An acidic protein surface poses a chemical problem: its carboxylates are well solvated, and a binder that buries them must replace the water with hydrogen bonds or opposite charges while also fitting the nonpolar groups between them. The site here, on a DUF1871 domain-containing protein from Acinetobacter pragensis, is such a surface, mostly helical and rich in aspartate and glutamate. The binder is a nanobody, numbered sequentially along its chain. All structures and binding outcomes here come from computation, not experiment.

Target sequence: MILKIYDPFYEASMNSEERSELFIQQIQNVLLHDWDPLNIRKNSSMQDEYDAYIVDVLDILEDENATAAEIAHCLQEIEHEFLGLKKPTDRAEKAAAKIWQHFENFIA

Starting nanobody: EVQLVESGGGLVQAGESLRLSCAASGSTSGITRMGWYRQPPGKQREGVAAINSYGAEIYAESVKGRFAISKANAKNTVYLQMNSLRPEDTAVYYCKVRQSGTSYWGQGTQVTVSS

Folding the sequences together gives this model.
């Protein structure tokens, strides 16, 4: 009991702002390394190319009825409508699932 | 429900400019992403530009450097400034907004660019 209270690994060691910053970094990391539809993750001058989409993901997650599928649809729309990538892949679904897992940890 | 009114389309010559407007009215709470899409004659609809709730802008590669999206939050209005127009920009241009998980479309405005 007492050892668990003093464990610095638990959430109580991070304030609300630190937890939010970590979650945003987790989204950024998934978009760059797991989604990466333009295959740019190793280009040091383009590491922030997908940062604009972080807010789109956060806007989805604010809805109490949010789902991982909504995140996947958002990423697929970007691929199809703005990036011209019409070939079906599962990259958006896989990225959305990882973002959803981070979100579940964030709200736990 | 939100209602979208587009304006500013028309016939212009190559190299000229147009500015499109899309005003959202009715129940406008919860509007996040706003954008412009176009359907060229005989082609599938494609994205042109979008702006999110933070103000970050995205553009199709074919319009980067020529088109600029902006918004006036107090008016719930999104704009598309279209410069250096080309005949291949000819299309019906549609406004789209995302509100509380749902997307709403305008009825479209014709832009025709003659050579």
């Amino acid at each position: 009991m007492i050892l668990k209270i003093y464990d610095p690994f638990y959430e109580a060691s991070m304030n609300s702002e630190e937890r939010s910053e970590l979650f945003i970094q987790q989204i950024q990391n998934v978009l760059l390394h797991d989604w990466d539809p333009l295959n740019i993750r190793k280009n040091s001058s383009m590491q922030d190319e997908y940062d604009a989409y972080i807010v789109d993901v956060l806007d989805i997650l604010e809805d109490e009825n949010a789902t991982a599928a909504e995140i996947a649809h958002c990423l697929q729309e970007i691929e199809h409508e703005f990036l011209g990538l019409k070939k079906p892949t599962d990259r958006a679904e896989k990225a959305a699932a990882k973002i959803w897992q981070h979100f579940e940890n964030f709200i736990a | 429900e939100v209602q979208l009114v587009e304006s500013g389309g028309g016939l212009v010559q190559a190299g000229e400019s147009l500015r499109l407007s899309c005003a959202a009215s009715g129940s406008t709470s919860g509007i996040t992403r706003m954008g412009w899409y176009r359907q060229p004659p005989g082609k599938q609809r494609e994205g042109v530009a979008a702006i999110n709730s933070y103000g970050a802008e995205i553009y199709a590669e074919s319009v980067k450097g020529r088109f600029a999206i902006s918004k006036a939050n107090a008016k719930n209005t999104v704009y598309l400034q279209m410069n250096s127009l080309r005949p291949e920009d000819t299309a019906v241009y549609y406004c789209k907004v995302r509100q509380s998980g749902t997307s709403y479309w305008g009825q479209g405005t014709q832009v025709t660019v003659s050579s």

Each round alters the incumbent, the best design so far, and is judged against it.

Round 1 makes R33K in CDR1, and predicted binding is weaker. The binder's Arg33 forms a salt bridge with the target's Asp56, whereas the lysine variant cannot be placed with confidence. Since the charge is unchanged, arginine's reach or its broad guanidinium group may be what matters.

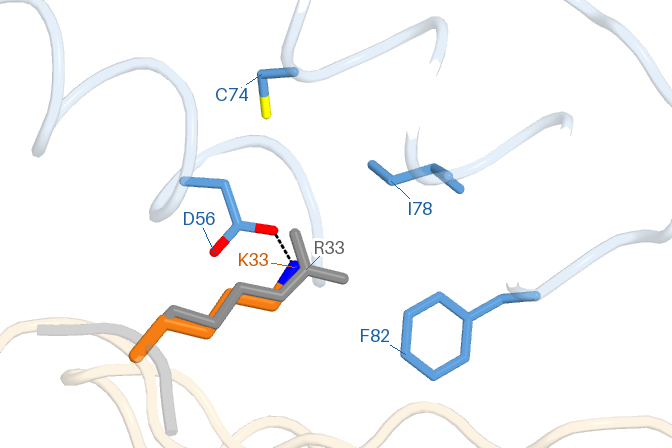
R33K beside target Asp56, Cys74, Ile78 and Phe82, with the old side chain gray, the new one orange and target residues blue. The close-ups each come from a single predicted structure, whose polar contacts are dashed; some don't hold up in repeat predictions, and the text doesn't count them.

Round 2 tries N52L in CDR2, giving much weaker predicted binding. The binder's Asn52 hydrogen bonds to the backbone of target Ala52 and rests against target Val55. Leucine is similar in size but cannot make that bond, which may explain why no reliable pose emerges.

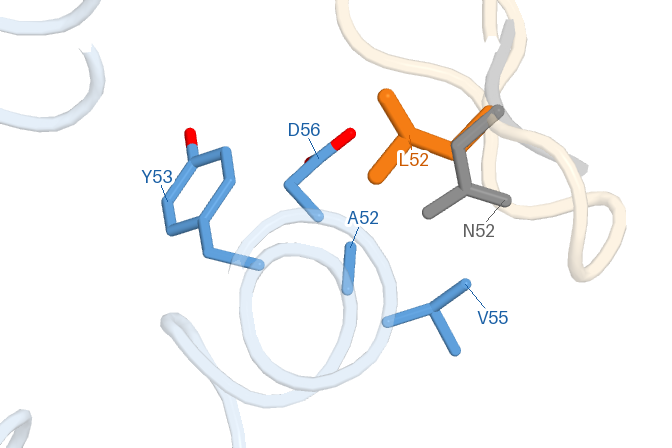
N52L, overlaid on the earlier pose, near target Ala52, Tyr53, Val55 and Asp56.

With Y54R in CDR2, round 3 makes predicted binding much stronger. Arginine lies against the target's Val55 just as tyrosine did, so local contacts do not explain the gain, although positive charge plausibly suits an acidic surface. In CDR3, binder Arg98 now meets target Ile60, and the backbone of binder Gly101 hydrogen bonds to target Asp63. The incumbent takes on Y54R.

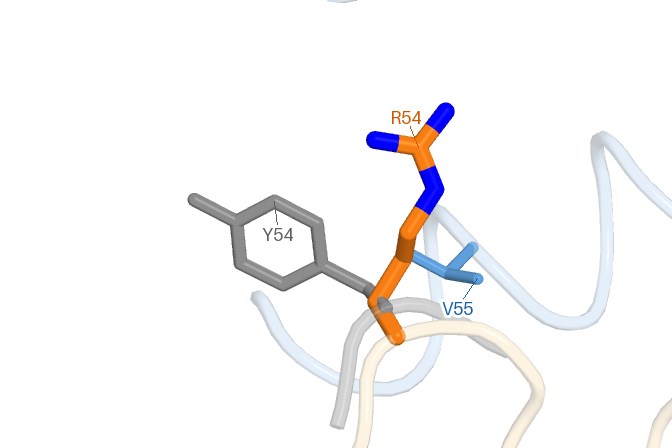
Y54R next to target Val55.

Round 4 introduces S53L in CDR2, and predicted binding is far weaker. The binder's Ser53 hydrogen bonds to the target's Asp59; with leucine, the binding mode becomes uncertain. A nonpolar group probably leaves that carboxylate without a partner.

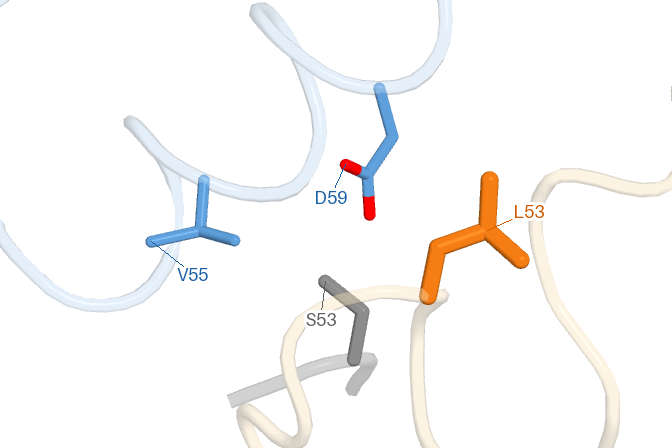
S53L with target Val55 and Asp59.

R33S follows in round 5, with far weaker predicted binding. Serine is too short and lacks the charge to reproduce the salt bridge to target Asp56, and the complex has no dependable pose.

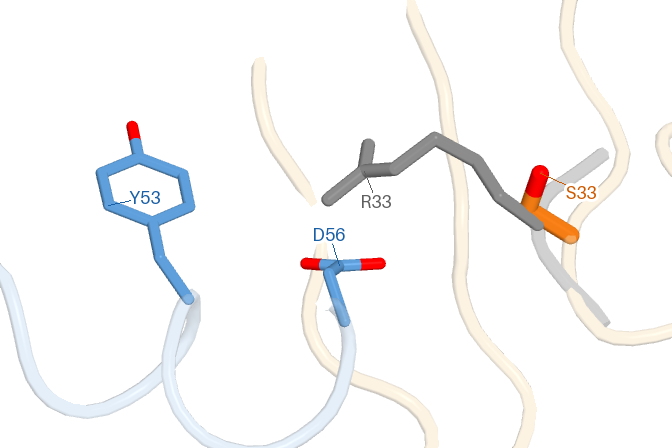
R33S, superimposed on the earlier pose, near target Tyr53 and Asp56.

In round 6, A50Y in CDR2 makes predicted binding stronger. The binder's Ala50 contacts only target Phe82. Tyrosine keeps that contact, also lies against target Asp56 and hydrogen bonds to it, while binder Arg33 gains a salt bridge to target Glu77. A ring tipped with a hydroxyl seems well matched to a spot where aromatic and acidic groups adjoin. A50Y joins Y54R in the incumbent.

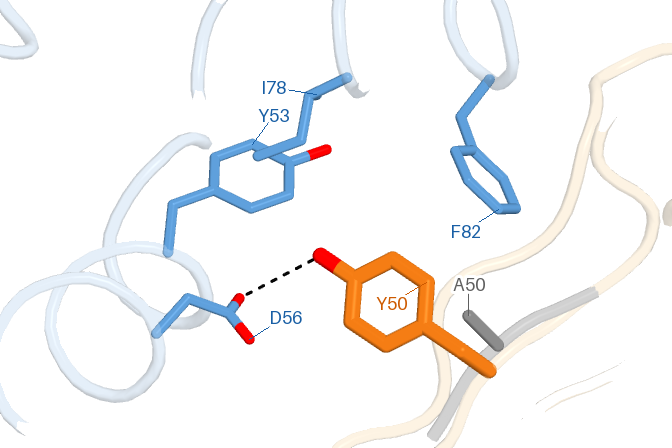
A50Y among target Tyr53, Asp56, Ile78 and Phe82.

Round 7 pairs Y50V with the CDR3 change S100H, and predicted binding is much weaker. Valine still touches the target's Phe82 but no longer engages its Asp56, and histidine, like serine, only grazes target Asp63. Salt bridges from binder Arg33 to target Asp56 and from binder Arg98 to target Glu70 also disappear. Losing the tyrosine is the likelier cause, but the pairing leaves that unsettled.

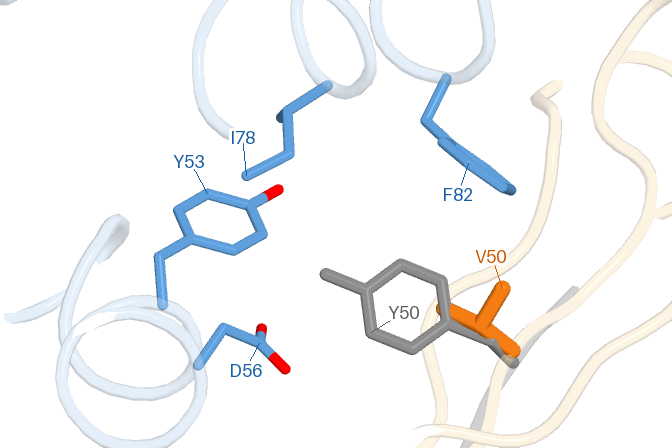
Y50V with target Tyr53, Asp56, Ile78 and Phe82.

Round 8 tests G101R in CDR3, leaving predicted binding about the same. In place of glycine's backbone hydrogen bond to target Asp63, arginine lies along the target's Asp63, Asn65 and Glu70, bonding to the Asn65 backbone and forming a salt bridge with Glu70. Binder Ser100 also picks up a hydrogen bond to Asp63. Desolvating and ordering a long side chain may cancel the benefit, and the incumbent stays.

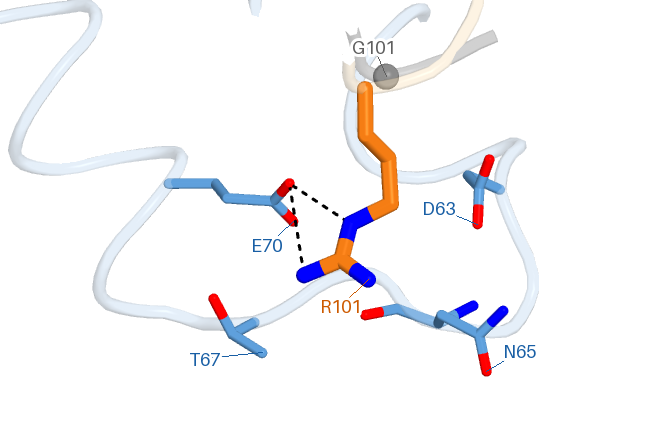
G101R near target Asp63, Asn65, Thr67 and Glu70.

G101S, in round 9, also leaves predicted binding essentially unchanged. Serine keeps the hydrogen bond to target Asp63, a backbone interaction that needs no particular side chain. The incumbent retains glycine.

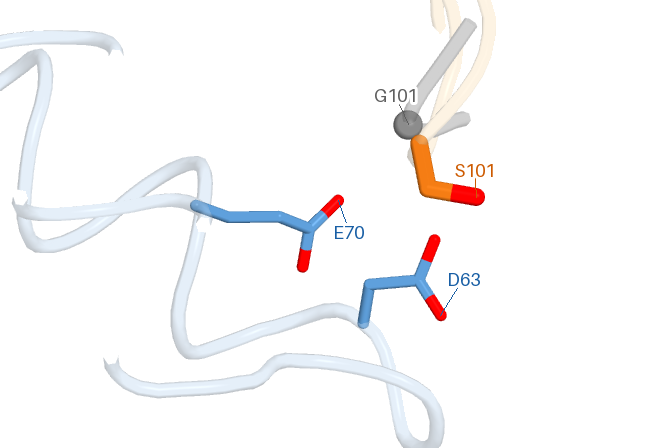
G101S with target Asp63 and Glu70.

Round 10 repeats N52L on the current incumbent, and predicted binding is again far weaker. Without asparagine's hydrogen bond to the backbone of target Ala52, the pose is once more uncertain. The gains at binder positions 50 and 54 apparently cannot compensate.

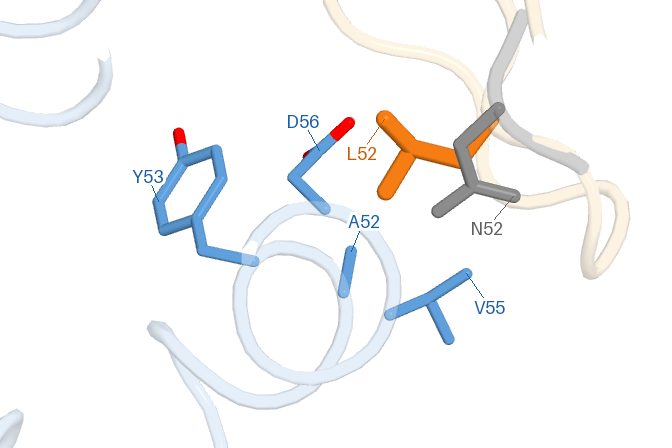
N52L, laid onto the earlier pose, beside target Ala52, Tyr53, Val55 and Asp56.

Round 11 makes S53R, for weaker predicted binding. Arginine trades serine's hydrogen bond to target Asp59 for salt bridges with target Asp59 and Glu62, which looks attractive and does not account for the loss. Together with S53L, it suggests that this position prefers a small polar group.

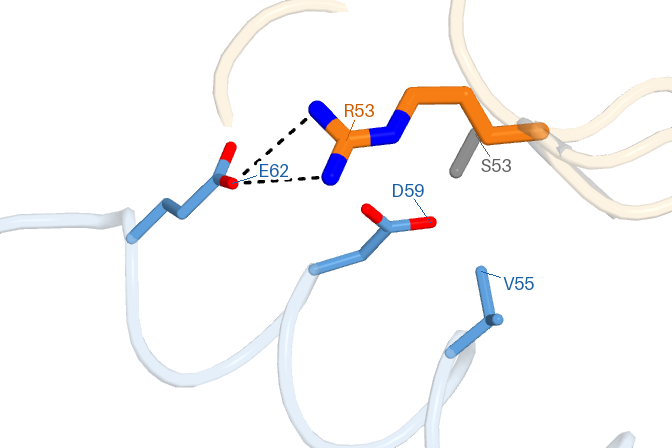
S53R near target Val55, Asp59 and Glu62.

When round 12 revisits R33S, predicted binding is much weaker. In this incumbent, Arg33 bridges the target's Asp56 and Glu77, whereas serine holds no steady contact. The salt bridge from binder Arg98 to target Glu70 goes too. New contacts from the binder's Tyr37 and Gly47 to target Glu81, and from its Ile58 to target Ala52, suggest a shifted fit that fails to cover the loss.

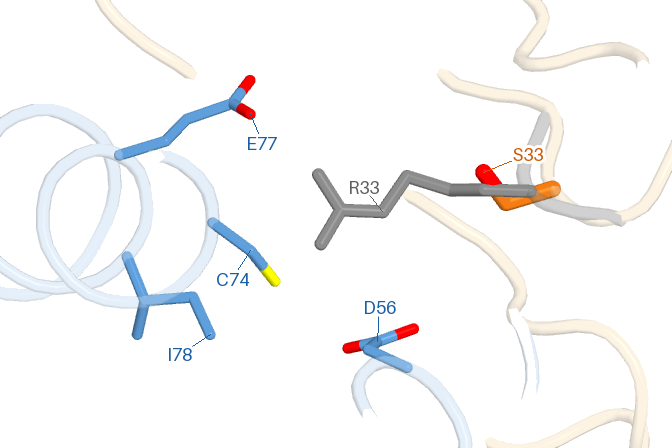
R33S with target Asp56, Cys74, Glu77 and Ile78.

Round 13 brings K96Y in CDR3 and far weaker predicted binding. The binder's Lys96 forms a salt bridge with the target's Glu77, while tyrosine finds no stable partner. Binder Ala60 and Glu61 gain contacts with target Phe82, but these seem a poor substitute for the charge pair.

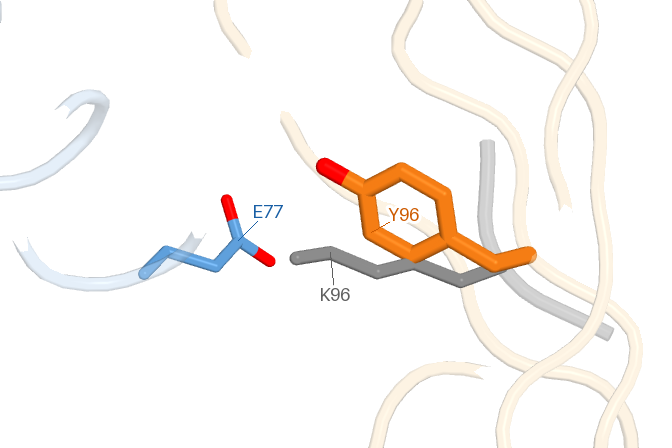
K96Y beside target Glu77.

Round 14 combines K96H/S100Y, and predicted binding is much weaker. Histidine, mostly uncharged at neutral pH, loses the link to target Glu77, and tyrosine merely brushes target Asp63, as serine did. Binder Arg98 releases target Glu70, while binder Tyr37 and Ile58 settle against target Glu81 and Ala52, respectively. The result fits a need for Lys96, though S100Y may contribute.

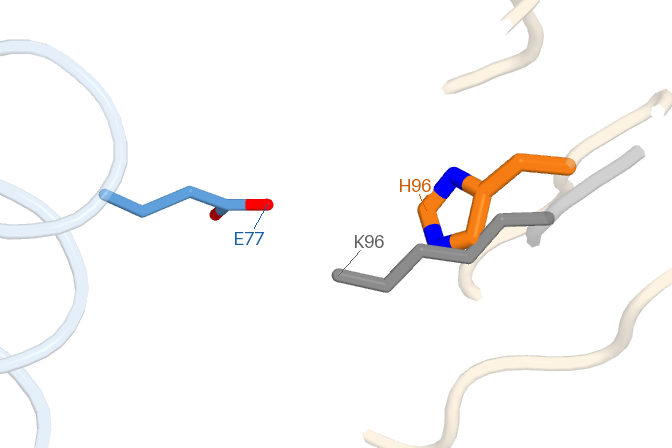
K96H beside target Glu77.

Round 15 joins A56Y in CDR2 with R98W in CDR3, and predicted binding is stronger. Where binder Ala56 hardly reaches target Ala52, tyrosine covers the target's Ala52 and Val55. Tryptophan gives up arginine's contact with target Ile60 and salt bridge to target Glu70, instead lying against target Glu77 and hydrogen bonding to it. Binder Asn52 gains a hydrogen bond to target Asp56, and binder Tyr37 packs against target Glu81. Arg33 of the binder loses its salt bridges, so these appear dispensable in this arrangement. Closer packing may outweigh the lost charge pairs, but neither change can be credited alone. Both pass into the incumbent.

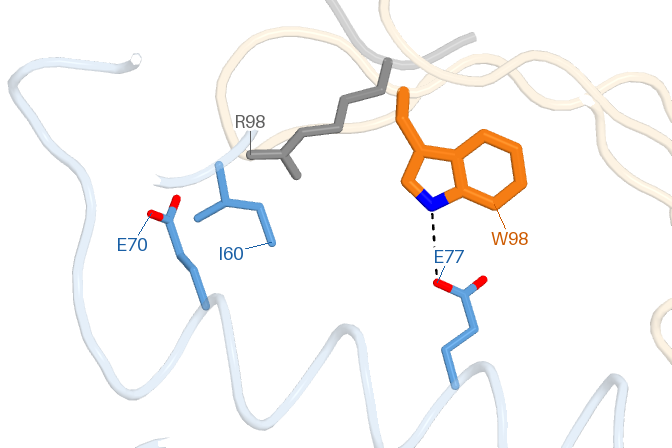
R98W with target Ile60, Glu70 and Glu77.

In round 16, Y56K makes predicted binding weaker. Lysine keeps the contact with target Ala52 but leaves target Val55, and binder Asn52 loses its hydrogen bond to target Asp56. This nonpolar patch seems better served by a broad ring than by a flexible, charged chain, so the incumbent keeps tyrosine.

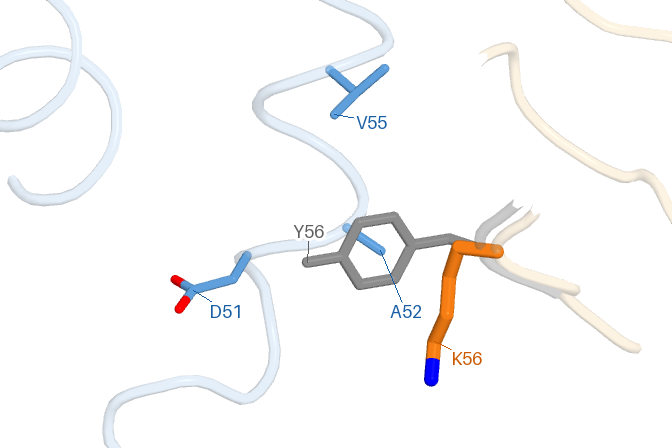
Y56K near target Asp51, Ala52 and Val55.

The best design overall carries A50Y/Y54R/A56Y/R98W. Its predicted binding is much stronger than that of the starting nanobody, and its interface is modelled with confidence.

Final sequence: EVQLVESGGGLVQAGESLRLSCAASGSTSGITRMGWYRQPPGKQREGVAYINSRGYEIYAESVKGRFAISKANAKNTVYLQMNSLRPEDTAVYYCKVWQSGTSYWGQGTQVTVSS

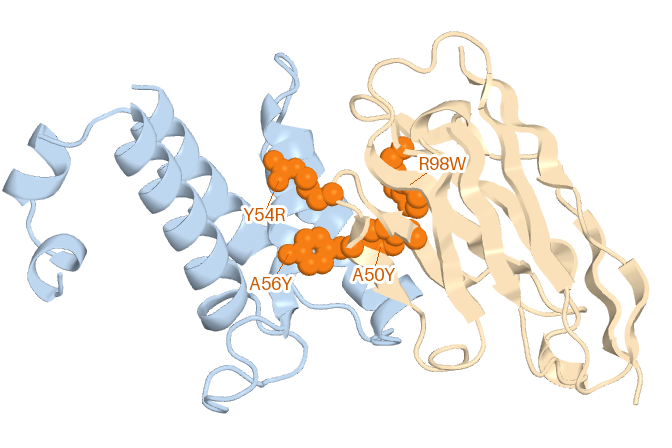
The final complex, with the target pale blue, the binder pale orange and the side chains that differ from the start as orange spheres.

The predictions favor a binder that gives this target's acids well-placed partners and covers the nonpolar patches between them. In CDR2, that means tyrosine at 50 spanning target Asp56 and Phe82, asparagine at 52 bonding to the target's Ala52 backbone and Asp56, a small hydrogen bond donor at 53 for target Asp59, arginine at 54 against target Val55, and an aromatic ring at 56 over target Ala52 and Val55. The target's Glu77 is best met by the binder's positive Lys96, alongside its framework Tyr37 and its Trp98, the last tested only together with Tyr56. Binder Thr32, Gly47 and Ile58 complete the interface but are never varied, while position 101 tolerates both substitutions tried.

The predictions disfavor leucine at binder positions 52 and 53, neutral rings at 96, and replacement of Arg33 in designs where it forms salt bridges. They also discourage adding positive charge indiscriminately: on this acidic surface it helps at binder position 54, makes little difference at 101, and weakens predicted binding at 53 and 56.